# Substitutions in a minibinder against MxaD

The surface covered by this binder lay across several strands of the MxaD protein from Beijerinckiaceae and the loops beside them. It combined a patch of aromatic and proline rings with polar and charged side chains. The binder, a helical miniprotein of 89 residues, met it mainly through its third helix. All structures and binding outcomes described here came from computation, not from experiment.

Target sequence: MKMRSGRERTKTLASRGLGFCVALCVVQPSISSAHGAAPKKIEEKIDIAAKPEVVWGLIHDFAKISTWNPAVASSVPASDPDQGQERILTLAKGGKITDAQTDYDAKQMTYSYRRVDDDVKVFPVSFYSATITVTPTATGSGVDWIGRFYRGDTSNEPPPGLDDPDAIKAMTDFFDAGLKNLKTLAEKK

Starting binder sequence: MSLEELYKQAEELIDELEKTNEEYKKVSAEGGDVSKPIKKMKKLLKKLAKKTRKLKALKNIPSEQYKKLYDKAWYYESQYKINVKQAKQ

Co-folded model of the target and the binder:
Amino acid sequence: MKMRSGRERTKTLASRGLGFCVALCVVQPSISSAHGAAPKKIEEKIDIAAKPEVVWGLIHDFAKISTWNPAVASSVPASDPDQGQERILTLAKGGKITDAQTDYDAKQMTYSYRRVDDDVKVFPVSFYSATITVTPTATGSGVDWIGRFYRGDTSNEPPPGLDDPDAIKAMTDFFDAGLKNLKTLAEKK
Amino acid sequence: MSLEELYKQAEELIDELEKTNEEYKKVSAEGGDVSKPIKKMKKLLKKLAKKTRKLKALKNIPSEQYKKLYDKAWYYESQYKINVKQAKQ
Repeated sequence: MKMRSGRERTKTLASRGLGFCVALCVVQPSISSAHGAAPKKIEEKIDIAAKPEVVWGLIHDFAKISTWNPAVASSVPASDPDQGQERILTLAKGGKITDAQTDYDAKQMTYSYRRVDDDVKVFPVSFYSATITVTPTATGSGVDWIGRFYRGDTSNEPPPGLDDPDAIKAMTDFFDAGLKNLKTLAEKK
Repeated sequence: MSLEELYKQAEELIDELEKTNEEYKKVSAEGGDVSKPIKKMKKLLKKLAKKTRKLKALKNIPSEQYKKLYDKAWYYESQYKINVKQAKQ
């Protein structure tokens, strides 16, 4: 019959000290213990045949993400004395999440944000943080969207729906839907 | 304070966070009381946040150097929160 589990035979081994010394991945917690999840990073890029100012104009307002990302049904601006500018998103798939903007630089055409309250039943990630940047290119603009997160359930044995593949898929789908539609919108102008 | 001195101080805090997180893992694996490393991580993260806030306020920040520091800060912030959650279980 089949082996117990492919998960138990799959070992990603990288020395923590050697990895850092050789400028490899900064995190490899799975080597030392079975405690918790490993951090994940996704980076989605798209080339857009439009001026950077056009692209930035479409995305620069943190609270207006629903105007360009179809994964977001609505976005309501909010503010918090401790968190600053927030957005309360209603996802196209249903449910609500809140993000807080942590950095904004119009000259560099970039901003960063983090999830205020994880709701893994709505979106299966934990400790989500992201940065989006518009850069001039020879053919128009590049957009670079970086997300950092853990799976929704950070225990050693996450239930279905809250594991690494589900987190990576949810993040990738969210970024790609936004970037694809952003390209369409920016290139019409 | 200069940009170089702020980065040096931030990296020293990162080094202390690394050591403290390894202490947490060791004590946790031995079934010991993790309250000391958790409290120390919290204090170090507060100090790091002050340094990163000062760095963001400066003009002419090298974007690659700041991005690397941001990644490290994010990592230890996330580790702290995971450690707190684990310690409550």

In the starting model, binder residues Trp74, Tyr75, Ser78, Gln79, Lys81 and Ile82 lined the patch around target Pro39, Phe127 and Tyr150. Binder Asp71 formed a salt bridge with target Arg148, and binder Lys56, in the second helix, hydrogen-bonded to the backbone of target Thr102. Each mutant carried one substitution in the binder and was compared with the template, meaning the best design up to that point.

## Lysine 25 to arginine

Lys25, in the binder's first helix, had no stable contact with the target. Predicted binding by the arginine mutant resembled that of the template. The binder shifted on the target, but Arg25 found no lasting partner either. Exchanging one long, positive side chain for another apparently mattered little, and the template was unchanged.

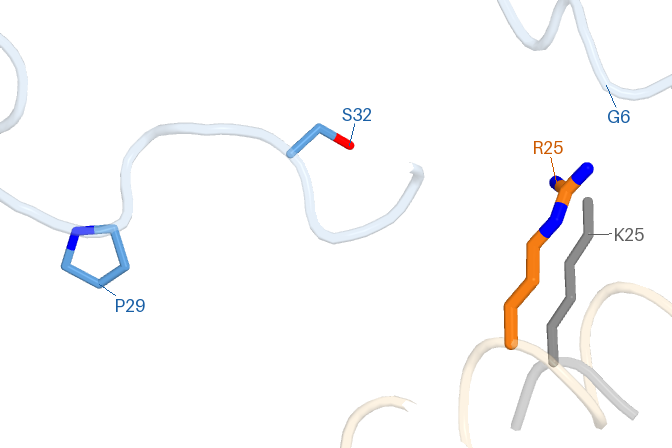
Lysine 25 to arginine, with the old side chain in gray, the new one in orange, and target Gly6, Pro29 and Ser32 in blue. Each close-up shows one of several predicted models, with close polar atoms joined by dashes; the text goes by what most predictions agree on, which may be fewer bonds.

## Lysine 81 to glycine

Binder Lys81, in the third helix, rested against target Phe127. Replacing it with glycine had no appreciable effect on computed binding. The binder adopted a different pose, in which the Gly81 backbone hydrogen-bonded to target Thr154. The lysine contact may have been dispensable, although the rearrangement made this uncertain. Lysine was retained.

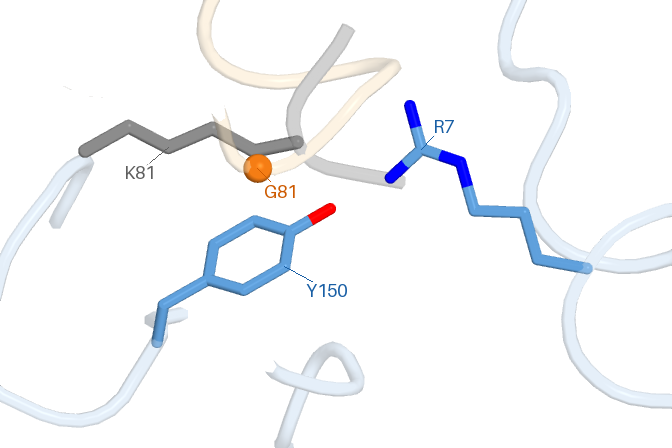
Lysine 81 to glycine, with the template superposed on the mutant's pose and target Arg7 and Tyr150 shown.

## Lysine 25 to leucine

This substitution put a hydrophobic leucine in place of binder Lys25, which lacked a consistent target partner. The interface was predicted to become weaker. The mutant could not be placed reliably on the target and was set aside. Since arginine had been tolerated, charge or polarity may have mattered here, but the contacts did not explain the loss.

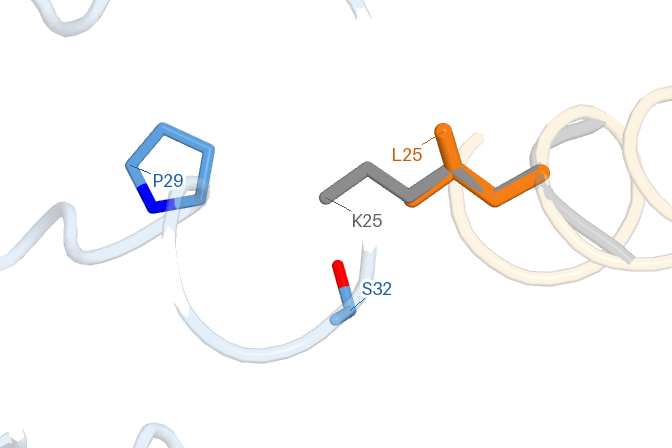
Lysine 25 to leucine, superposed on the template's pose, with target Pro29 and Ser32.

## Serine 78 to leucine

Binder Ser78, in the third helix, sat against target Phe127 and Tyr150 and hydrogen-bonded to the latter. Leucine was strongly unfavorable for predicted binding. No well-defined complex emerged, and serine stayed. Although leucine often suits aromatic neighbors, it was probably too bulky for a place where the helix approached the rings closely, and it also lacked the hydroxyl.

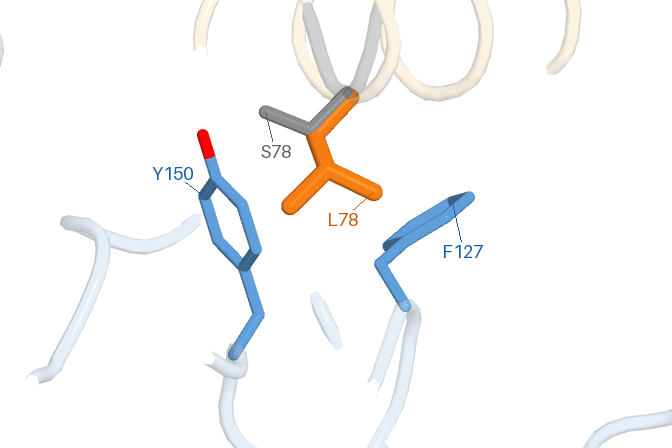
Serine 78 to leucine, superposed on the template's pose, with target Phe127 and Tyr150.

## Glutamine 79 to valine

The next binder residue, Gln79, formed a hydrogen bond with target Tyr150. With valine, modelled binding worsened sharply. The binder's placement became uncertain, and the substitution was dropped. Valine is short, has no polar group and fits helices less well than glutamine, and any of these properties could have contributed.

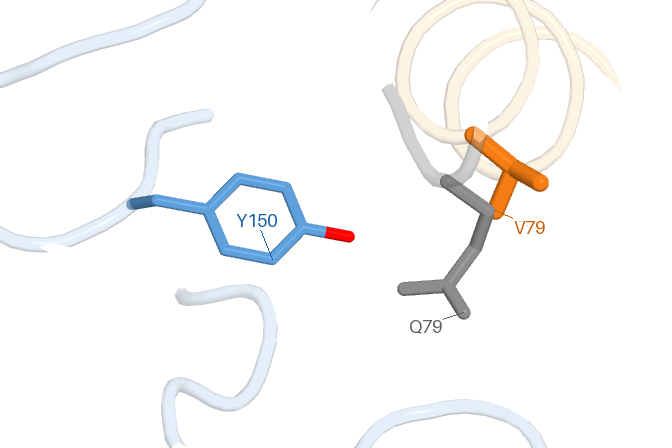
Glutamine 79 to valine, with target Tyr150.

## Lysine 59 to tyrosine

Lys59 lay in the loop between the binder's second and third helices and made no persistent target contact. With tyrosine there, the modelled complex seemed more loosely bound. It had no dependable pose, so the contacts offered no explanation. The template kept its lysine.

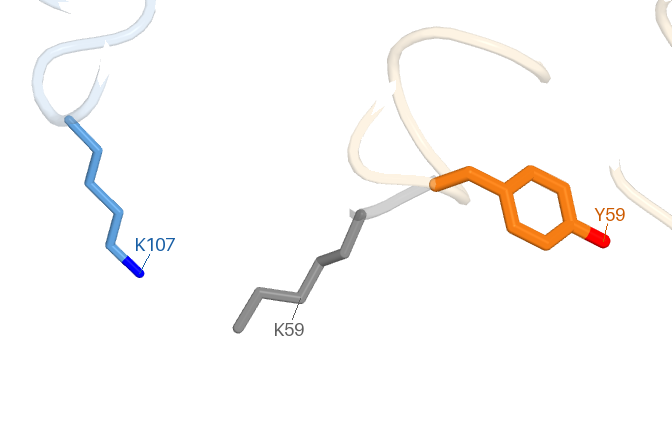
Lysine 59 to tyrosine, superposed on the template's pose, with target Lys107.

## Glutamine 86 to arginine

Near the end of the third helix, binder Gln86 only grazed target His35. Computed binding by the arginine mutant was similar to that of the template. Arg86 lay against His35 and hydrogen-bonded to the backbone of target Thr154. The cost of ordering a flexible side chain may have offset these added contacts, and the substitution was not carried forward.

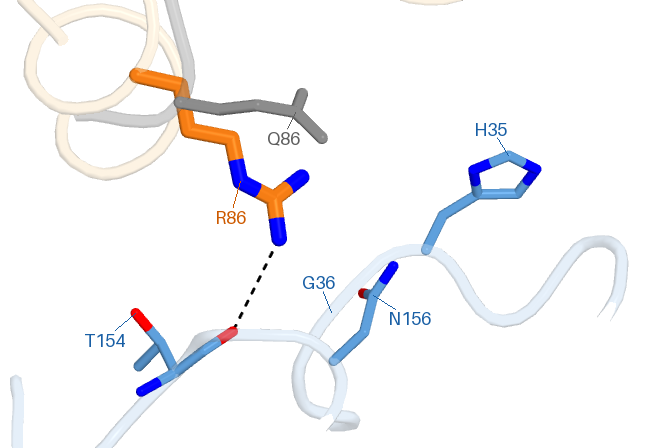
Glutamine 86 to arginine, with target His35, Gly36, Thr154 and Asn156.

## Tryptophan 74 to glutamate

Binder Trp74, midway along the third helix, nestled among target Pro39, Ser129, Arg148, Phe149 and Tyr150 and hydrogen-bonded to the backbone of target Phe127. The predicted effect of glutamate was highly unfavorable. The mutant had no credible placement and was discarded. A small, charged side chain presumably could not replace the broad indole ring or its hydrogen-bond donor, even with a target arginine nearby.

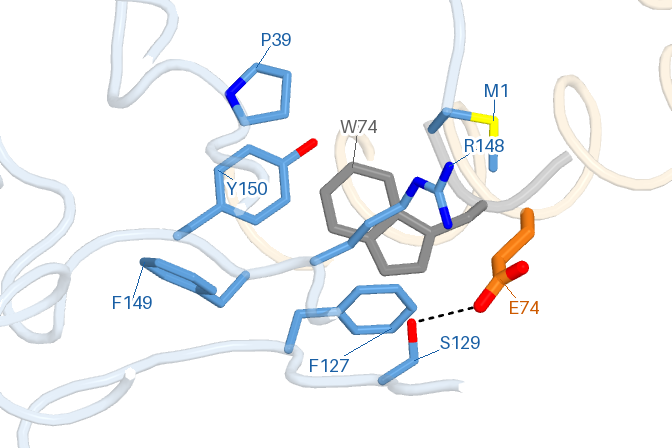
Tryptophan 74 to glutamate, with target residues including Pro39, Phe127, Ser129, Arg148, Phe149 and Tyr150.

## Tyrosine 66 to arginine

Binder Tyr66, early in the third helix, did not engage the target consistently. With arginine in its place, the interface was predicted to become stronger. Arg66 formed a salt bridge with Asp103 on a target strand. Its length and positive charge probably let it use an acidic group that tyrosine had left unengaged. This mutant became the template.

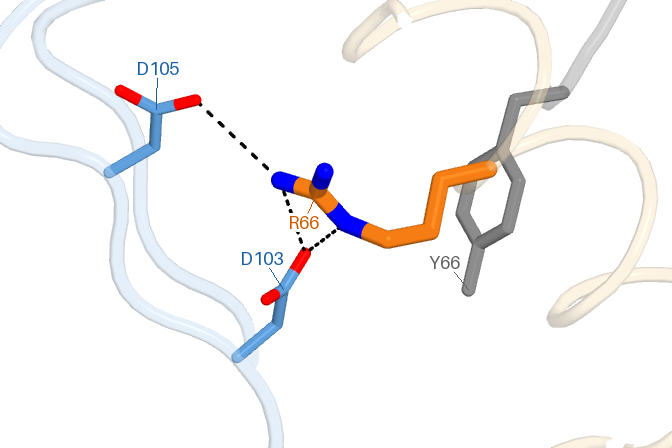
Tyrosine 66 to arginine, with target Asp103 and Asp105.

## Lysine 67 to arginine

The adjacent binder residue, Lys67, brushed target Thr110 and Thr133. Arginine was favorable for computed binding. The new side chain settled against target Thr131. Because the charge was unchanged, the gain likely came from the longer reach and flat guanidinium group, which could lie along the polar face of the strands. The new template carried both Arg66 and Arg67.

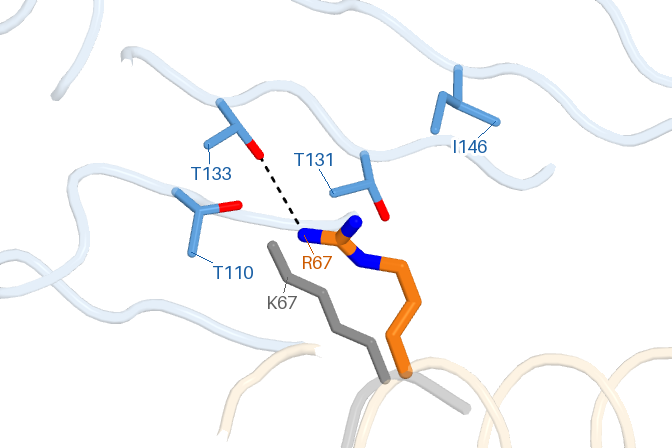
Lysine 67 to arginine, with target Thr110, Thr131, Thr133 and Ile146.

## Serine 63 to glutamine

At the beginning of the third helix, binder Ser63 hydrogen-bonded to target Gln108. With glutamine, predicted binding held at about the same level. Gln63 leaned on target Gln108 and Thr110 without that hydrogen bond, while binder Trp74 lost a contact that it had made with target Arg114 in the template. Gains and losses may have cancelled, and serine remained.

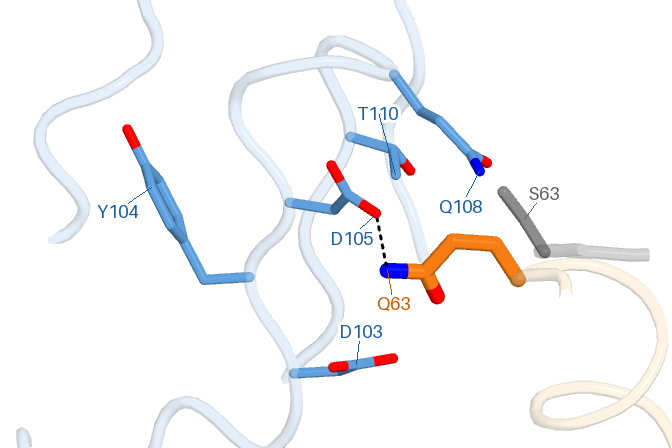
Serine 63 to glutamine, with target Asp103, Tyr104, Asp105, Gln108 and Thr110.

## Isoleucine 82 to glutamate

In the template, binder Ile82 fitted against target Phe127, Tyr150 and Thr154. With glutamate at this third-helix position, the modelled complex seemed far more loosely bound. No reliable arrangement of the two chains was found, and isoleucine was kept. The likely cause was the loss of hydrophobic packing, together with the cost of pressing a charge against aromatic rings.

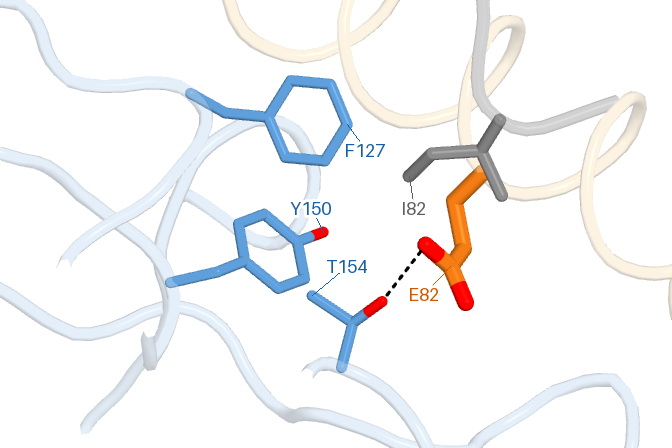
Isoleucine 82 to glutamate, with target Phe127, Tyr150 and Thr154.

## Arginine 66 to asparagine

Binder Arg66 formed a salt bridge with target Asp103. Predicted binding by the asparagine mutant trailed that of the template. Asn66 had no lasting contact, and the binder moved. Binder Asp71 lost its packing and salt bridge with target Arg148, while binder Ser63 traded its hydrogen bond to target Gln108 for contact with target Asp105.

Neither tyrosine nor asparagine had engaged Asp103, which suggested that this position needed a long, positive side chain, perhaps also to steady the rest of the helix on the target. Arg66 stayed.

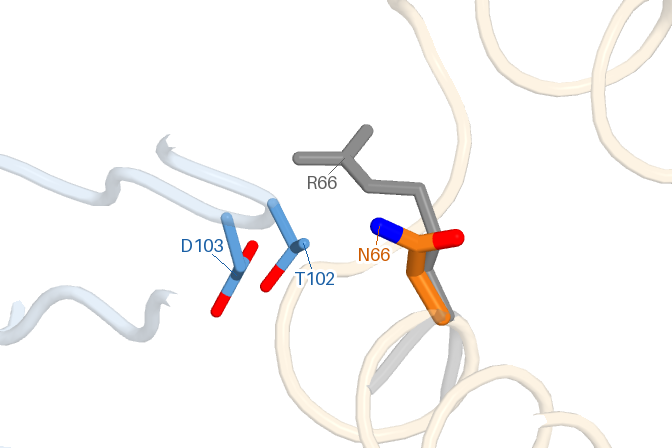
Arginine 66 to asparagine, with the template superposed on the mutant's pose and target Thr102 and Asp103 shown.

## Glutamine 79 to glutamate

Binder Gln79 still hydrogen-bonded to target Tyr150. The computed effect of glutamate was favorable. Glu79 preserved that bond and added one to His35 in a target loop. Elsewhere, the hydrogen bonds from binder Ser63 to target Gln108 and from binder Ser78 to target Tyr150 disappeared.

Glutamate has the reach of glutamine, but both of its terminal oxygens accept hydrogen bonds, which plausibly helped it bridge the two target side chains. Glu79 joined the two arginines in the template.

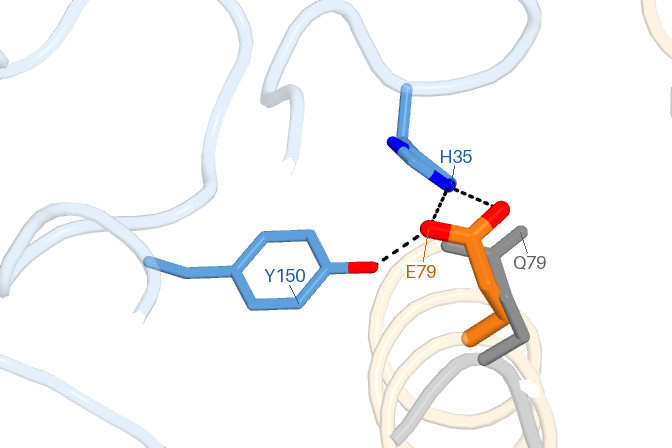
Glutamine 79 to glutamate, with target His35 and Tyr150.

## Tryptophan 74 to valine

Binder Trp74 now touched target Pro39, Arg114, Phe127, Ser129, Arg148, Phe149 and Tyr150 and retained its bond to the Phe127 backbone. With valine, the interface was expected to become weaker. Val74 reached only Arg114, and the pose shifted. Binder Asp71 stopped packing against target Arg148, although binder Gln86 gained a hydrogen bond to the backbone of target His35.

Together with the glutamate mutant, this suggested that the site depended on the size and shape of the indole, which a small hydrophobic group could not supply. Tryptophan was retained.

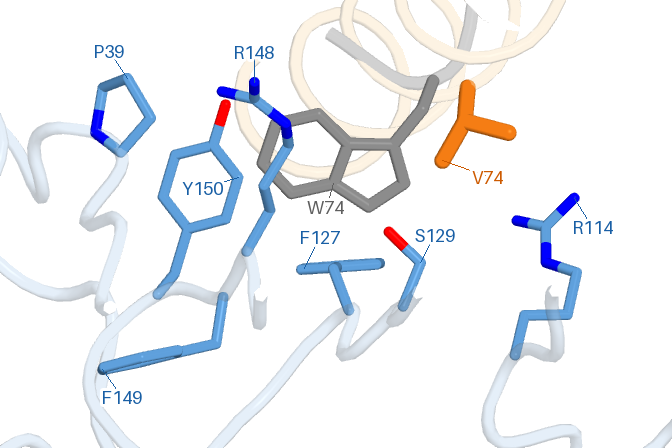
Tryptophan 74 to valine, with target Pro39, Arg114, Phe127, Ser129, Arg148, Phe149 and Tyr150.

## Glutamate 79 to methionine

Binder Glu79 hydrogen-bonded to target His35 and Tyr150. Methionine was very unfavorable for predicted binding. Met79 made only glancing contact with Tyr150, and the return of the hydrogen bond from binder Ser78 to that tyrosine did not compensate. Methionine is long and well suited to helices, so the missing polar group was the simplest explanation for both this result and the earlier one with valine. Glutamate stayed.

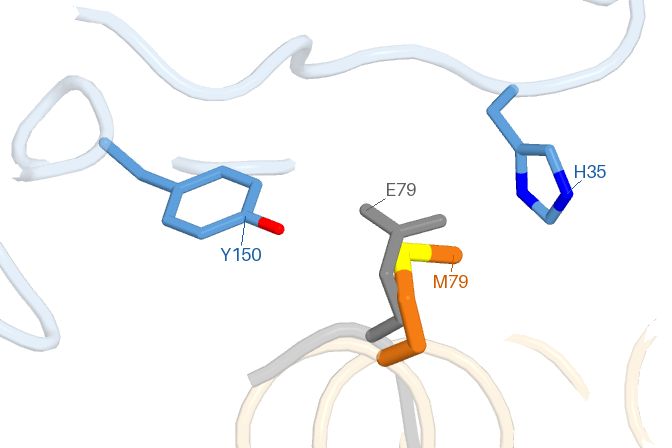
Glutamate 79 to methionine, with target His35 and Tyr150.

## The design with Arg66, Arg67 and Glu79

The best design combined tyrosine 66 to arginine, lysine 67 to arginine and glutamine 79 to glutamate. Its predicted binding was far better than that of the starting binder, and its interface was modelled with confidence.

Final binder sequence: MSLEELYKQAEELIDELEKTNEEYKKVSAEGGDVSKPIKKMKKLLKKLAKKTRKLKALKNIPSEQRRKLYDKAWYYESEYKINVKQAKQ

In this model, both new arginines formed salt bridges with target Asp103, and binder Arg67 also hydrogen-bonded to target Thr110 and Ser112 while resting on Thr131. Binder Asp71 and Glu77 paired with target Arg148 and Arg114, respectively. Toward the other end of the interface, binder Glu79, Ile82 and Gln86 gathered around target His35, and binder Tyr24 and Lys25 lay against target Ala34.

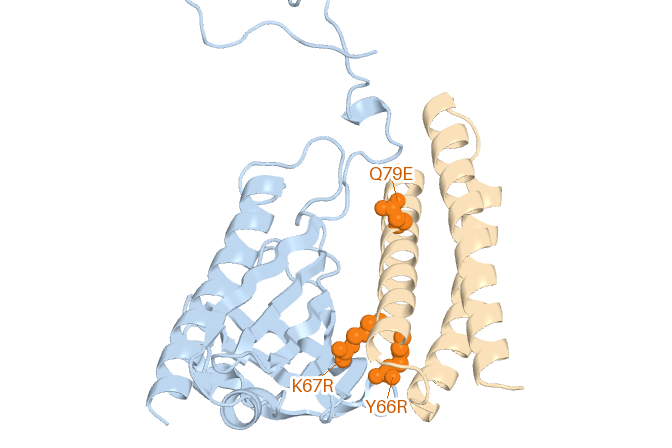
The final complex, with MxaD in pale blue, the binder in pale orange and the side chains that differ from the starting design as orange spheres.

## What the predictions favored against MxaD

The predictions favored a helix that covered target Pro39, Phe127 and Tyr150 with a large aromatic side chain at binder position 74, a small one at 78 and a hydrophobic one at 82. Tryptophan, serine and isoleucine filled these roles. Small size probably mattered more than the hydroxyl at 78, since the best design lacked that hydrogen bond.

Polar contacts flanked this core. Arginines were preferred at binder positions 66 and 67, facing target Asp103 and the neighboring hydroxyl-bearing residues, and glutamate was preferred at binder position 79, where it reached target His35 and Tyr150. Binder positions 63, 81 and 86 each tolerated the one alternative tried, but their new contacts brought no predicted gain.

The predictions weighed most heavily against glutamate at binder positions 74 and 82, added bulk at 78 and nonpolar side chains at 79. They also disfavored a small hydrophobic residue at 74, a short neutral one at 66, and the replacement of Lys25 by leucine or Lys59 by tyrosine.